Interviewer: The target is a DUF4177 domain-containing protein from Desulfobulbales: MKIIIGIFQNKEEVTKFHKYRMLDISSLTEVGPFFSKNQALSWMKELHSQIDNSEVAYIPENGDSKLKWYGFTFEE

The starting antibody Fv has these heavy (HC) and light (LC) chains: VH: EVQLQQSGAELVRPGASVKLSCTASGFILTSFSMHWVKQRPEQGLEWIGRINMSTGFIRYAPKFQDKATITADTSSNTAYLQLSSLTSEDTAVYYCTRVEFLDDELRIYWGQGTTLTVSS VL: DIQMTQTTSSLSASLGDRVTISCRASQDILVLLNWYQQKPDGTVKLLIYYADNLRSGVPSRFSGSGSGTDYSLTISNLEQEDIATYFCQQILSKTETFGGGTKVEIK

Here is the predicted structure of the unmutated complex.
């Protein structure tokens, strides 16, 4: 079982991503809110370093400074 | 203000083991990890591994997995690096670092370094 | 493992110059890259984290940029105290790796 990790601002990003990767939506776990992209990145880095069978798979290129950040995991 | 104090220089013989220490001092407000880094002039900086001081989770670089053992005493905020079966390739300066995220900032502090010399 | 390459191992520049140091990753590191300064006495400090975030207390003449595999550190107005070796580090993978370093000297 592989843990797929990402960060996001809008739930539409997660919906689009899980379909693209053919992930089981029922395995979704969300974490947050984070007040900045850097806080979310720091959470993601720590989680990734602690789980041997894991992949950092999604970081948005763009961000809206007016929105909060979240993390997600899926099982693959 | 956080400071890292590393143990003093070591001169050891090949085949021996050595245990280096790194103590975080100052006011500590959050969980953090301690990392070890090896530096030789011709090889630059090599990451050895890390320990999460809150959970005890440890990760090693593959190159160091059979050479290094990282441990910690969380009550004294001290991390240790034990190096076994020493050879001349282990002669280096060893740095510890403290890594934390606080006040919306990634903070990485470096110790002063410990010189290890392996000599017959 | 992700290899980090700083192709320039040493450079000389005049006081006041704009200096740019390059770092290339063997694969996309998703802006998870730090820059460090090591002074001649061995003292090491974090300058930039996550590619372009200036660590508090670091002079504003330092800046970072880049994405994907290509990153750079810029010193906009070189000062005597900036004589040092500069290292990049990727922190995306579980095994973190450093670039080979770029030594900056005053001409």
């Amino acid at each position: 079982m592989k843990i797929i990790i990402g960060i996001f601002q809008n739930k539409e990003e997660v919906t689009k991503f899980h379909k693209y990767r053919m992930l089981d939506i029922s395995s979704l776990t969300e974490v947050g809110p984070f007040f900045s992209k850097n806080q979310a990145l720091s959470w993601m880095k720590e989680l990734h370093s602690q789980i041997d069978n894991s992949e950092v798979a999604y970081i948005p290129e763009n961000g809206d400074s007016k929105l909060k950040w979240y993390g997600f995991t899926f099982e693959e | 203000e956080v400071q890292l104090q590393q143990s003093g220089a070591e001169l050891v013989r090949p085949g021996a083991s050595v245990k280096l220490s790194c103590t975080a001092s100052g006011f500590i407000l959050t969980s953090f990890s301690m990392h070890w880094v090896k530096q030789r002039p011709e090889q630059g900086l090599e990451w050895i591994g890390r320990i999460n001081m809150s959970t005890g989770f440890i990760r090693y670089a593959p190159k160091f997995q059979d050479k290094a053992t990282i441990t910690a005493d969380t009550s004294s905020n001290t991390a240790y690096l034990q190096l076994s079966s020493l050879t001349s390739e282990d002669t280096a300066v060893y740095y510890c670092t403290r890594v934390e995220f606080l006040d919306d900032e990634l903070r990485i502090y470096w110790g002063q370094g410990t010189t290890l010399t392996v000599s017959s | 493992d992700i290899q980090m390459t700083q192709t320039t191992s040493s450079l000389s520049a005049s006081l006041g110059d704009r200096v740019t140091i390059s770092c290339r990753a063997s694969q996309d590191i998703l802006v998870l890259l730090n820059w460090y300064q090591q002074k001649p006495d061995g003292t090491v400090k974090l300058l930039i984290y996550y590619a372009d975030n200036l660590r508090s207390g670091v002079p504003s003449r330092f800046s970072g940029s880049g994405s994907g595999t290509d990153y750079s550190l810029t010193i906009s107005n070189l000062e005597q105290e900036d004589i040092a070796t500069y290292f990049c580090q990727q922190i995306l993978s579980k095994t973190e790796t450093f670039g080979g370093g770029t030594k900056v000297e005053i001409k």

Where do they meet?

Designer: Mainly along a target helix running from Asn38 to Gln50, and the loop and strand after it. Numbering is sequential along each chain rather than by an antibody scheme, and residues without HC or LC are the target's. The structures and binding changes all come from a model's predictions for each variant, not from measurement.

Interviewer: What does LC leucine 32 to methionine do?

Designer: It is expected to help binding. In CDR-L1, the leucine rests against Leu41, while methionine reaches Met44 and Ile59. A longer, flexible side chain probably fits this hydrophobic patch better. Elsewhere, LC Lys94 gains a hydrogen bond to His48, and HC Arg50 loses one to Ser49. This mutant becomes the baseline.

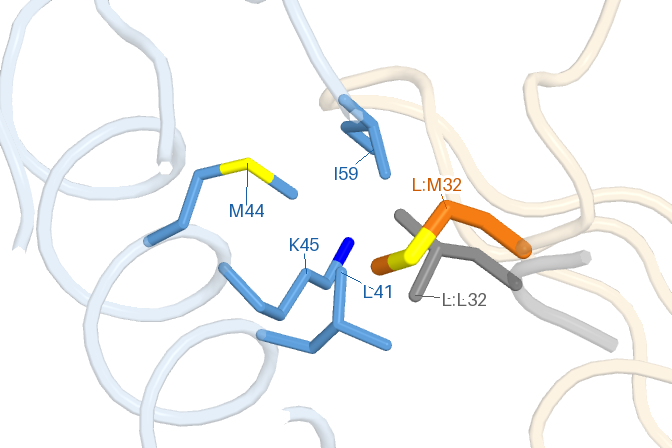
LC leucine 32 to methionine, with the old side chain gray, the new one orange, and target Leu41, Met44, Lys45 and Ile59 blue. In every panel, a dashed line is a polar contact in that particular model; the text counts only contacts that most of the models share.

Interviewer: And LC leucine 92 to isoleucine, in CDR-L3?

Designer: No real difference is expected. Both residues lie against Val56 and hydrogen-bond to His48 through the backbone, although LC Met32 loses touch with Ile59. Moving the branch point seems to offer nothing, so leucine stays.

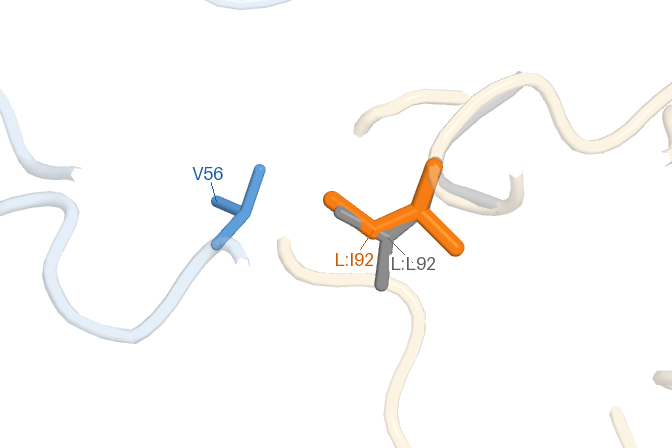
LC leucine 92 to isoleucine, beside target Val56.

Interviewer: How about HC arginine 59 to tyrosine?

Designer: Predicted binding holds level. This CDR-H2 arginine forms a salt bridge with Asp52 and a hydrogen bond to the Ser49 backbone. Tyrosine makes no lasting contact, while LC Met32 picks up Lys45. The arginine's bonds appear dispensable, but the baseline keeps it.

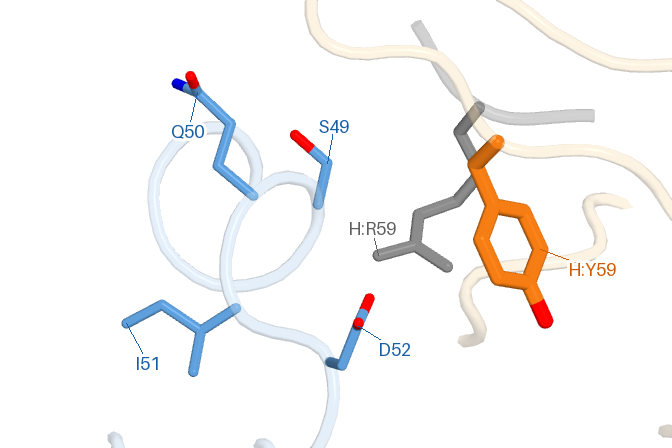
HC arginine 59 to tyrosine, with target Ser49, Gln50, Ile51 and Asp52.

Interviewer: What happens with LC lysine 94 to glycine?

Designer: That is expected to hurt badly. From CDR-L3, lysine lies against His48 and Asp52, and hydrogen-bonds to His48, Ser54 and the backbone of Ile51, Asp52 and Ser54. Glycine merely grazes His48. New bonds from HC Arg59 to the His48 and Ile51 backbone don't compensate. Lysine stays, and its amine probably suits the backbone oxygens where the helix ends.

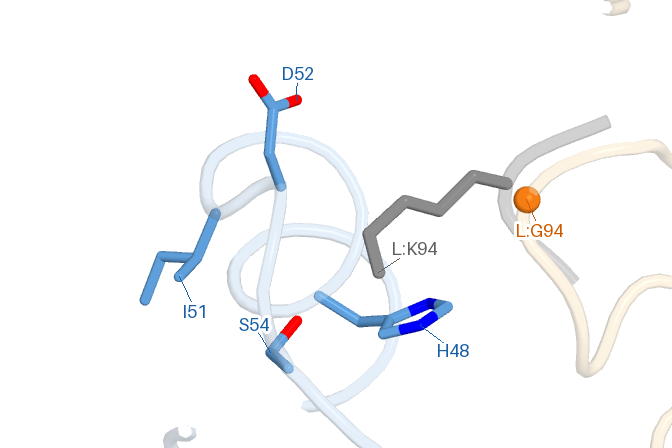
LC lysine 94 to glycine, with target His48, Ile51, Asp52 and Ser54.

Interviewer: And in CDR-H3, HC phenylalanine 101 to histidine?

Designer: The change is expected to hurt, so it is dropped. Phenylalanine covers Asn38, Gln39 and Ser42, whereas histidine contacts only Ser42, adding a hydrogen bond there. HC Asp104 gains bonds to Asn38, and HC Arg50 to Ser49, but LC Tyr50 and LC Asn53 lose theirs to Ser42 and Asn38. Broad ring contact seems more valuable here, even on a polar surface.

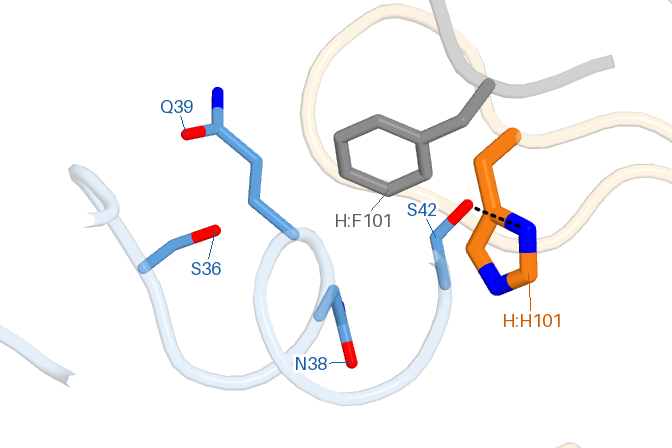
HC phenylalanine 101 to histidine, with target Ser36, Asn38, Gln39 and Ser42.

Interviewer: What about HC leucine 106 to phenylalanine, in the same loop?

Designer: It is expected to hurt, and leucine remains. Leucine only brushes Ser42, and phenylalanine finds no stable contact. HC Arg50 regains its bond to Ser49, but the bonds from LC Tyr50 to Ser42 and from the LC Ser93 backbone to Lys45 disappear. The different shape may unsettle neighboring loops.

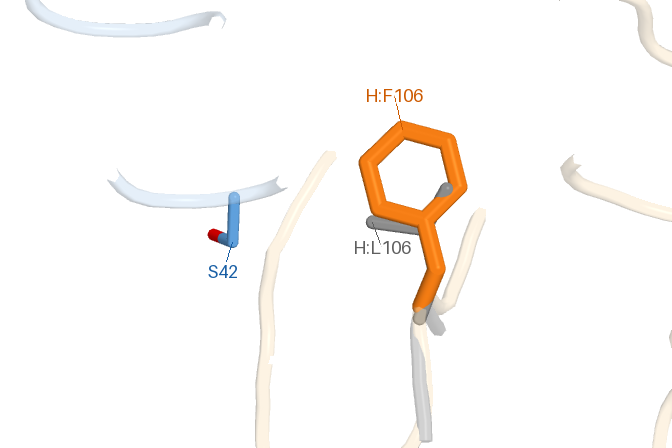
HC leucine 106 to phenylalanine, near target Ser42.

Interviewer: How does LC leucine 92 to phenylalanine fare?

Designer: This one is expected to help and becomes the baseline. The Val56 packing and the backbone bond to His48 persist, while LC Met32 loses Ile59 and LC Lys94 loses its His48 bond. Those contacts don't explain the gain. Since isoleucine made no difference, perhaps the larger, flat ring covers Val56 better.

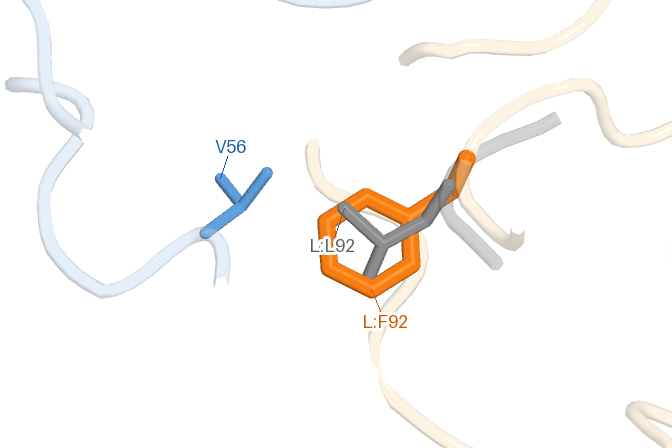
LC leucine 92 to phenylalanine, beside target Val56.

Interviewer: And its neighbor, LC serine 93 to tyrosine?

Designer: Expect it to hurt binding, so serine stays. Either residue hydrogen-bonds to Lys45 through its backbone, and the contacts reveal no cause. There may be too little room for a ring.

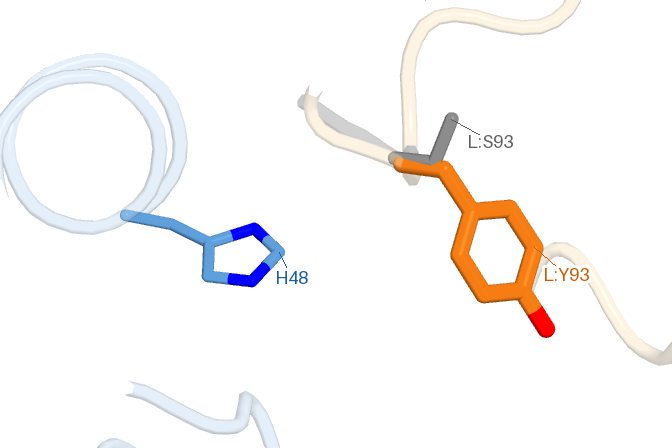
LC serine 93 to tyrosine, near target His48.

Interviewer: What comes of the framework change LC tyrosine 49 to phenylalanine?

Designer: The prediction is essentially unchanged. Both rings just skim Asn38, which suggests the hydroxyl contributes little. The baseline retains tyrosine.

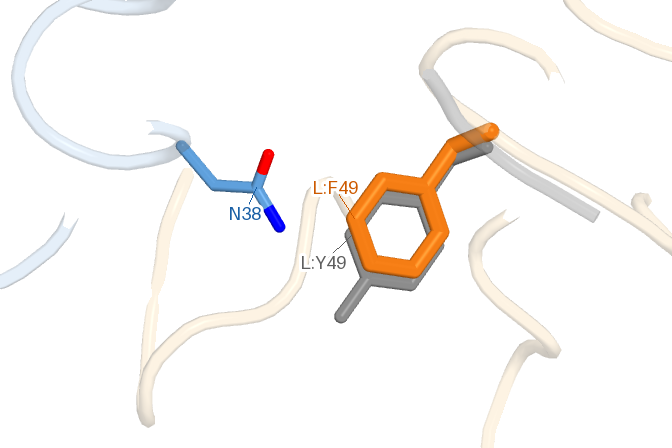
LC tyrosine 49 to phenylalanine, near target Asn38.

Interviewer: And HC arginine 50 to leucine, in CDR-H2?

Designer: It is expected to be neutral, and isn't carried forward. Arginine forms a salt bridge with Glu46 but also sits near the positive Lys45. Leucine has neither interaction and hardly reaches Ser49. Losing an attraction and a repulsion together may cancel out.

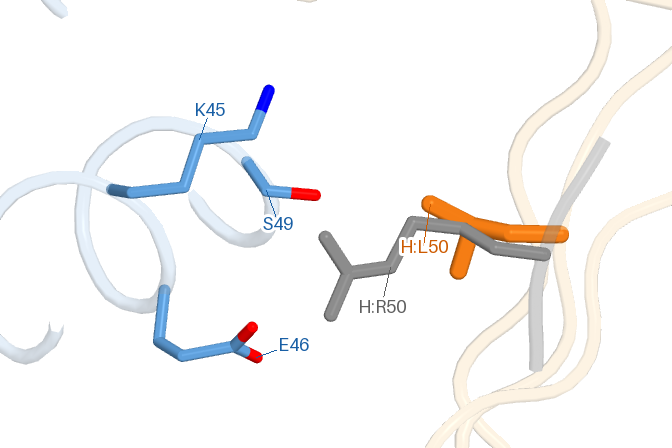
HC arginine 50 to leucine, with target Lys45, Glu46 and Ser49.

Interviewer: What about HC threonine 55 to leucine, further along that loop?

Designer: Expected binding hardly moves, and threonine stays. Each makes only glancing contact with Gln50, so the extra hydrophobic bulk apparently finds little to cover.

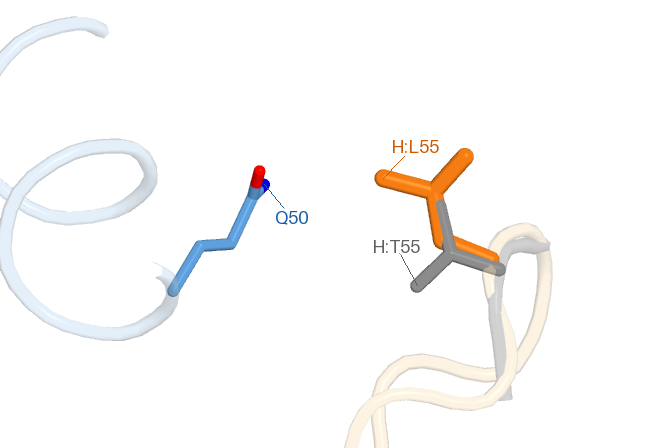
HC threonine 55 to leucine, near target Gln50.

Interviewer: What does LC tyrosine 49 to threonine do?

Designer: It is expected to hurt a great deal and is set aside. The faint Asn38 contact goes, LC Met32 comes off Leu41, and LC Tyr50 loses its bond to Ser42. Because phenylalanine is tolerated, I infer that a ring here supports the residues that do touch the target.

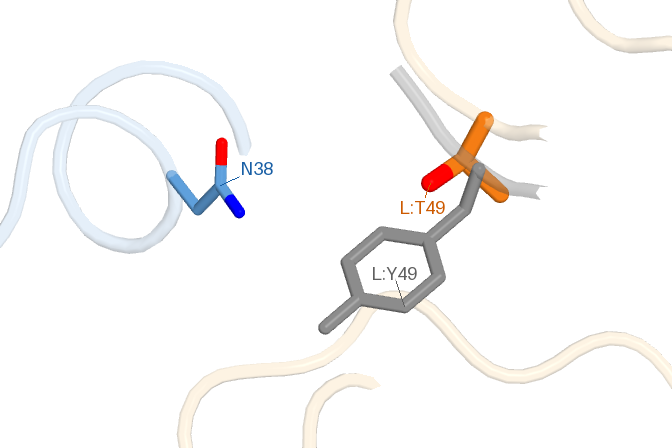
LC tyrosine 49 to threonine, near target Asn38.

Interviewer: And HC leucine 106 to isoleucine?

Designer: That is expected to hurt severely, so leucine is kept. Both scarcely touch Ser42. LC Lys94 regains its His48 bond, while LC Met32 loses Leu41, which hardly accounts for so large an effect. With phenylalanine also unfavorable, leucine's particular shape may matter for packing within the antibody.

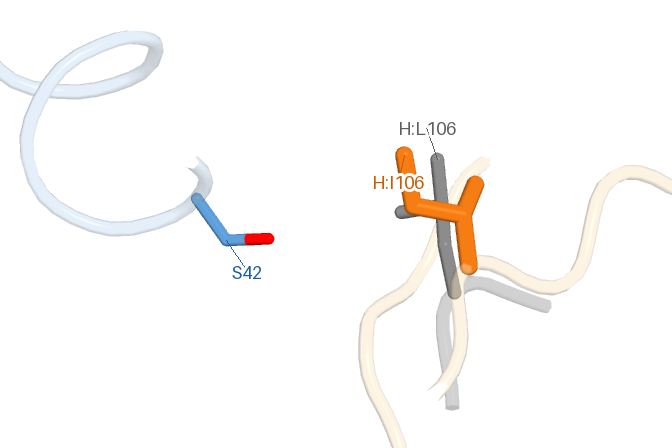
HC leucine 106 to isoleucine, near target Ser42.

Interviewer: How about LC isoleucine 91 to leucine?

Designer: It is expected neither to help nor to hurt. This CDR-L3 position hydrogen-bonds to Lys45 through its backbone, which either isomer can supply. Isoleucine stays.

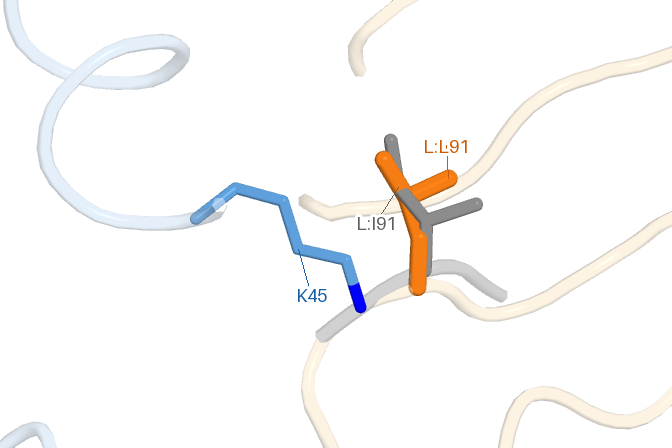
LC isoleucine 91 to leucine, beside target Lys45.

Interviewer: And LC leucine 30 to tyrosine, in CDR-L1?

Designer: The change is expected to help, and it is carried forward. Both side chains sit against Ile59, and LC Lys94 stops packing on Asp52. No new contact explains the improvement, though a broad ring may cover Ile59 more fully.

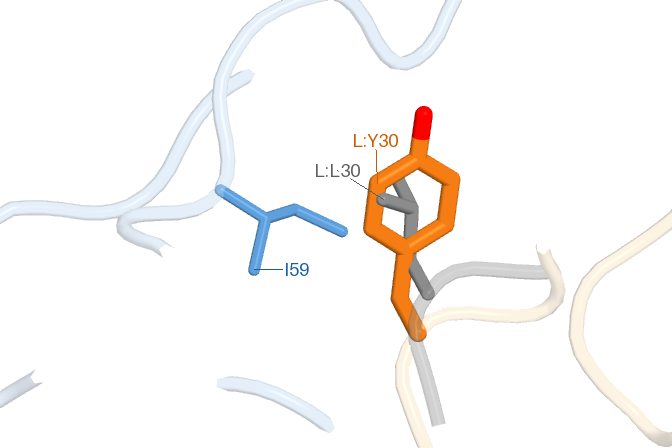
LC leucine 30 to tyrosine, beside target Ile59.

Interviewer: Which design comes out best overall?

Designer: The one combining LC Tyr30, LC Met32 and LC Phe92, with the heavy chain unchanged. Its interface is confidently modelled, and it is expected to bind far better than the start.

Its sequences are: VH: EVQLQQSGAELVRPGASVKLSCTASGFILTSFSMHWVKQRPEQGLEWIGRINMSTGFIRYAPKFQDKATITADTSSNTAYLQLSSLTSEDTAVYYCTRVEFLDDELRIYWGQGTTLTVSS VL: DIQMTQTTSSLSASLGDRVTISCRASQDIYVMLNWYQQKPDGTVKLLIYYADNLRSGVPSRFSGSGSGTDYSLTISNLEQEDIATYFCQQIFSKTETFGGGTKVEIK

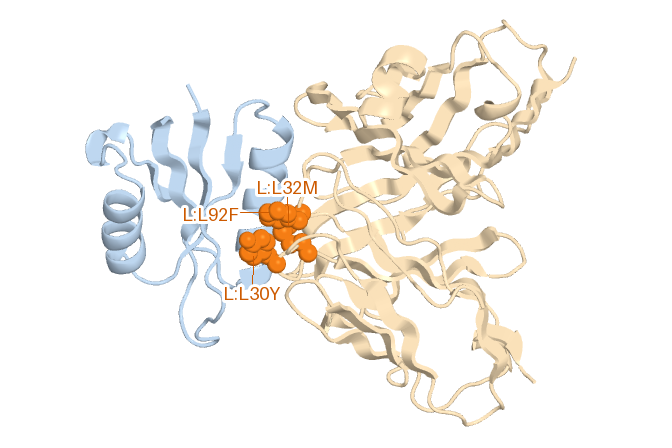
The final complex, with the target pale blue, the binder pale orange and side chains that differ from the start as orange spheres.

Interviewer: So what does this target want from a binder?

Designer: The predictions favor larger side chains over the hydrophobic patch: tyrosine at LC 30 on Ile59, methionine at LC 32 on Leu41 and Met44, and phenylalanine at LC 92 on Val56. They also favor lysine at LC 94, bonding to the loop after the helix, and phenylalanine at HC 101 across Asn38, Gln39 and Ser42.

Lys45 is held by the backbones of LC 91 and LC 93 and by a salt bridge from LC Glu96, though no mutant tests that glutamate. The salt bridges from HC Arg50 and HC Arg59 each look replaceable.

The predictions argue against stripping the side chain from LC 94, putting histidine at HC 101, or adding a bulky ring at LC 93. They also warn against disturbing apparent supports: keep an aromatic ring at LC 49 and leucine at HC 106, however little these touch the target.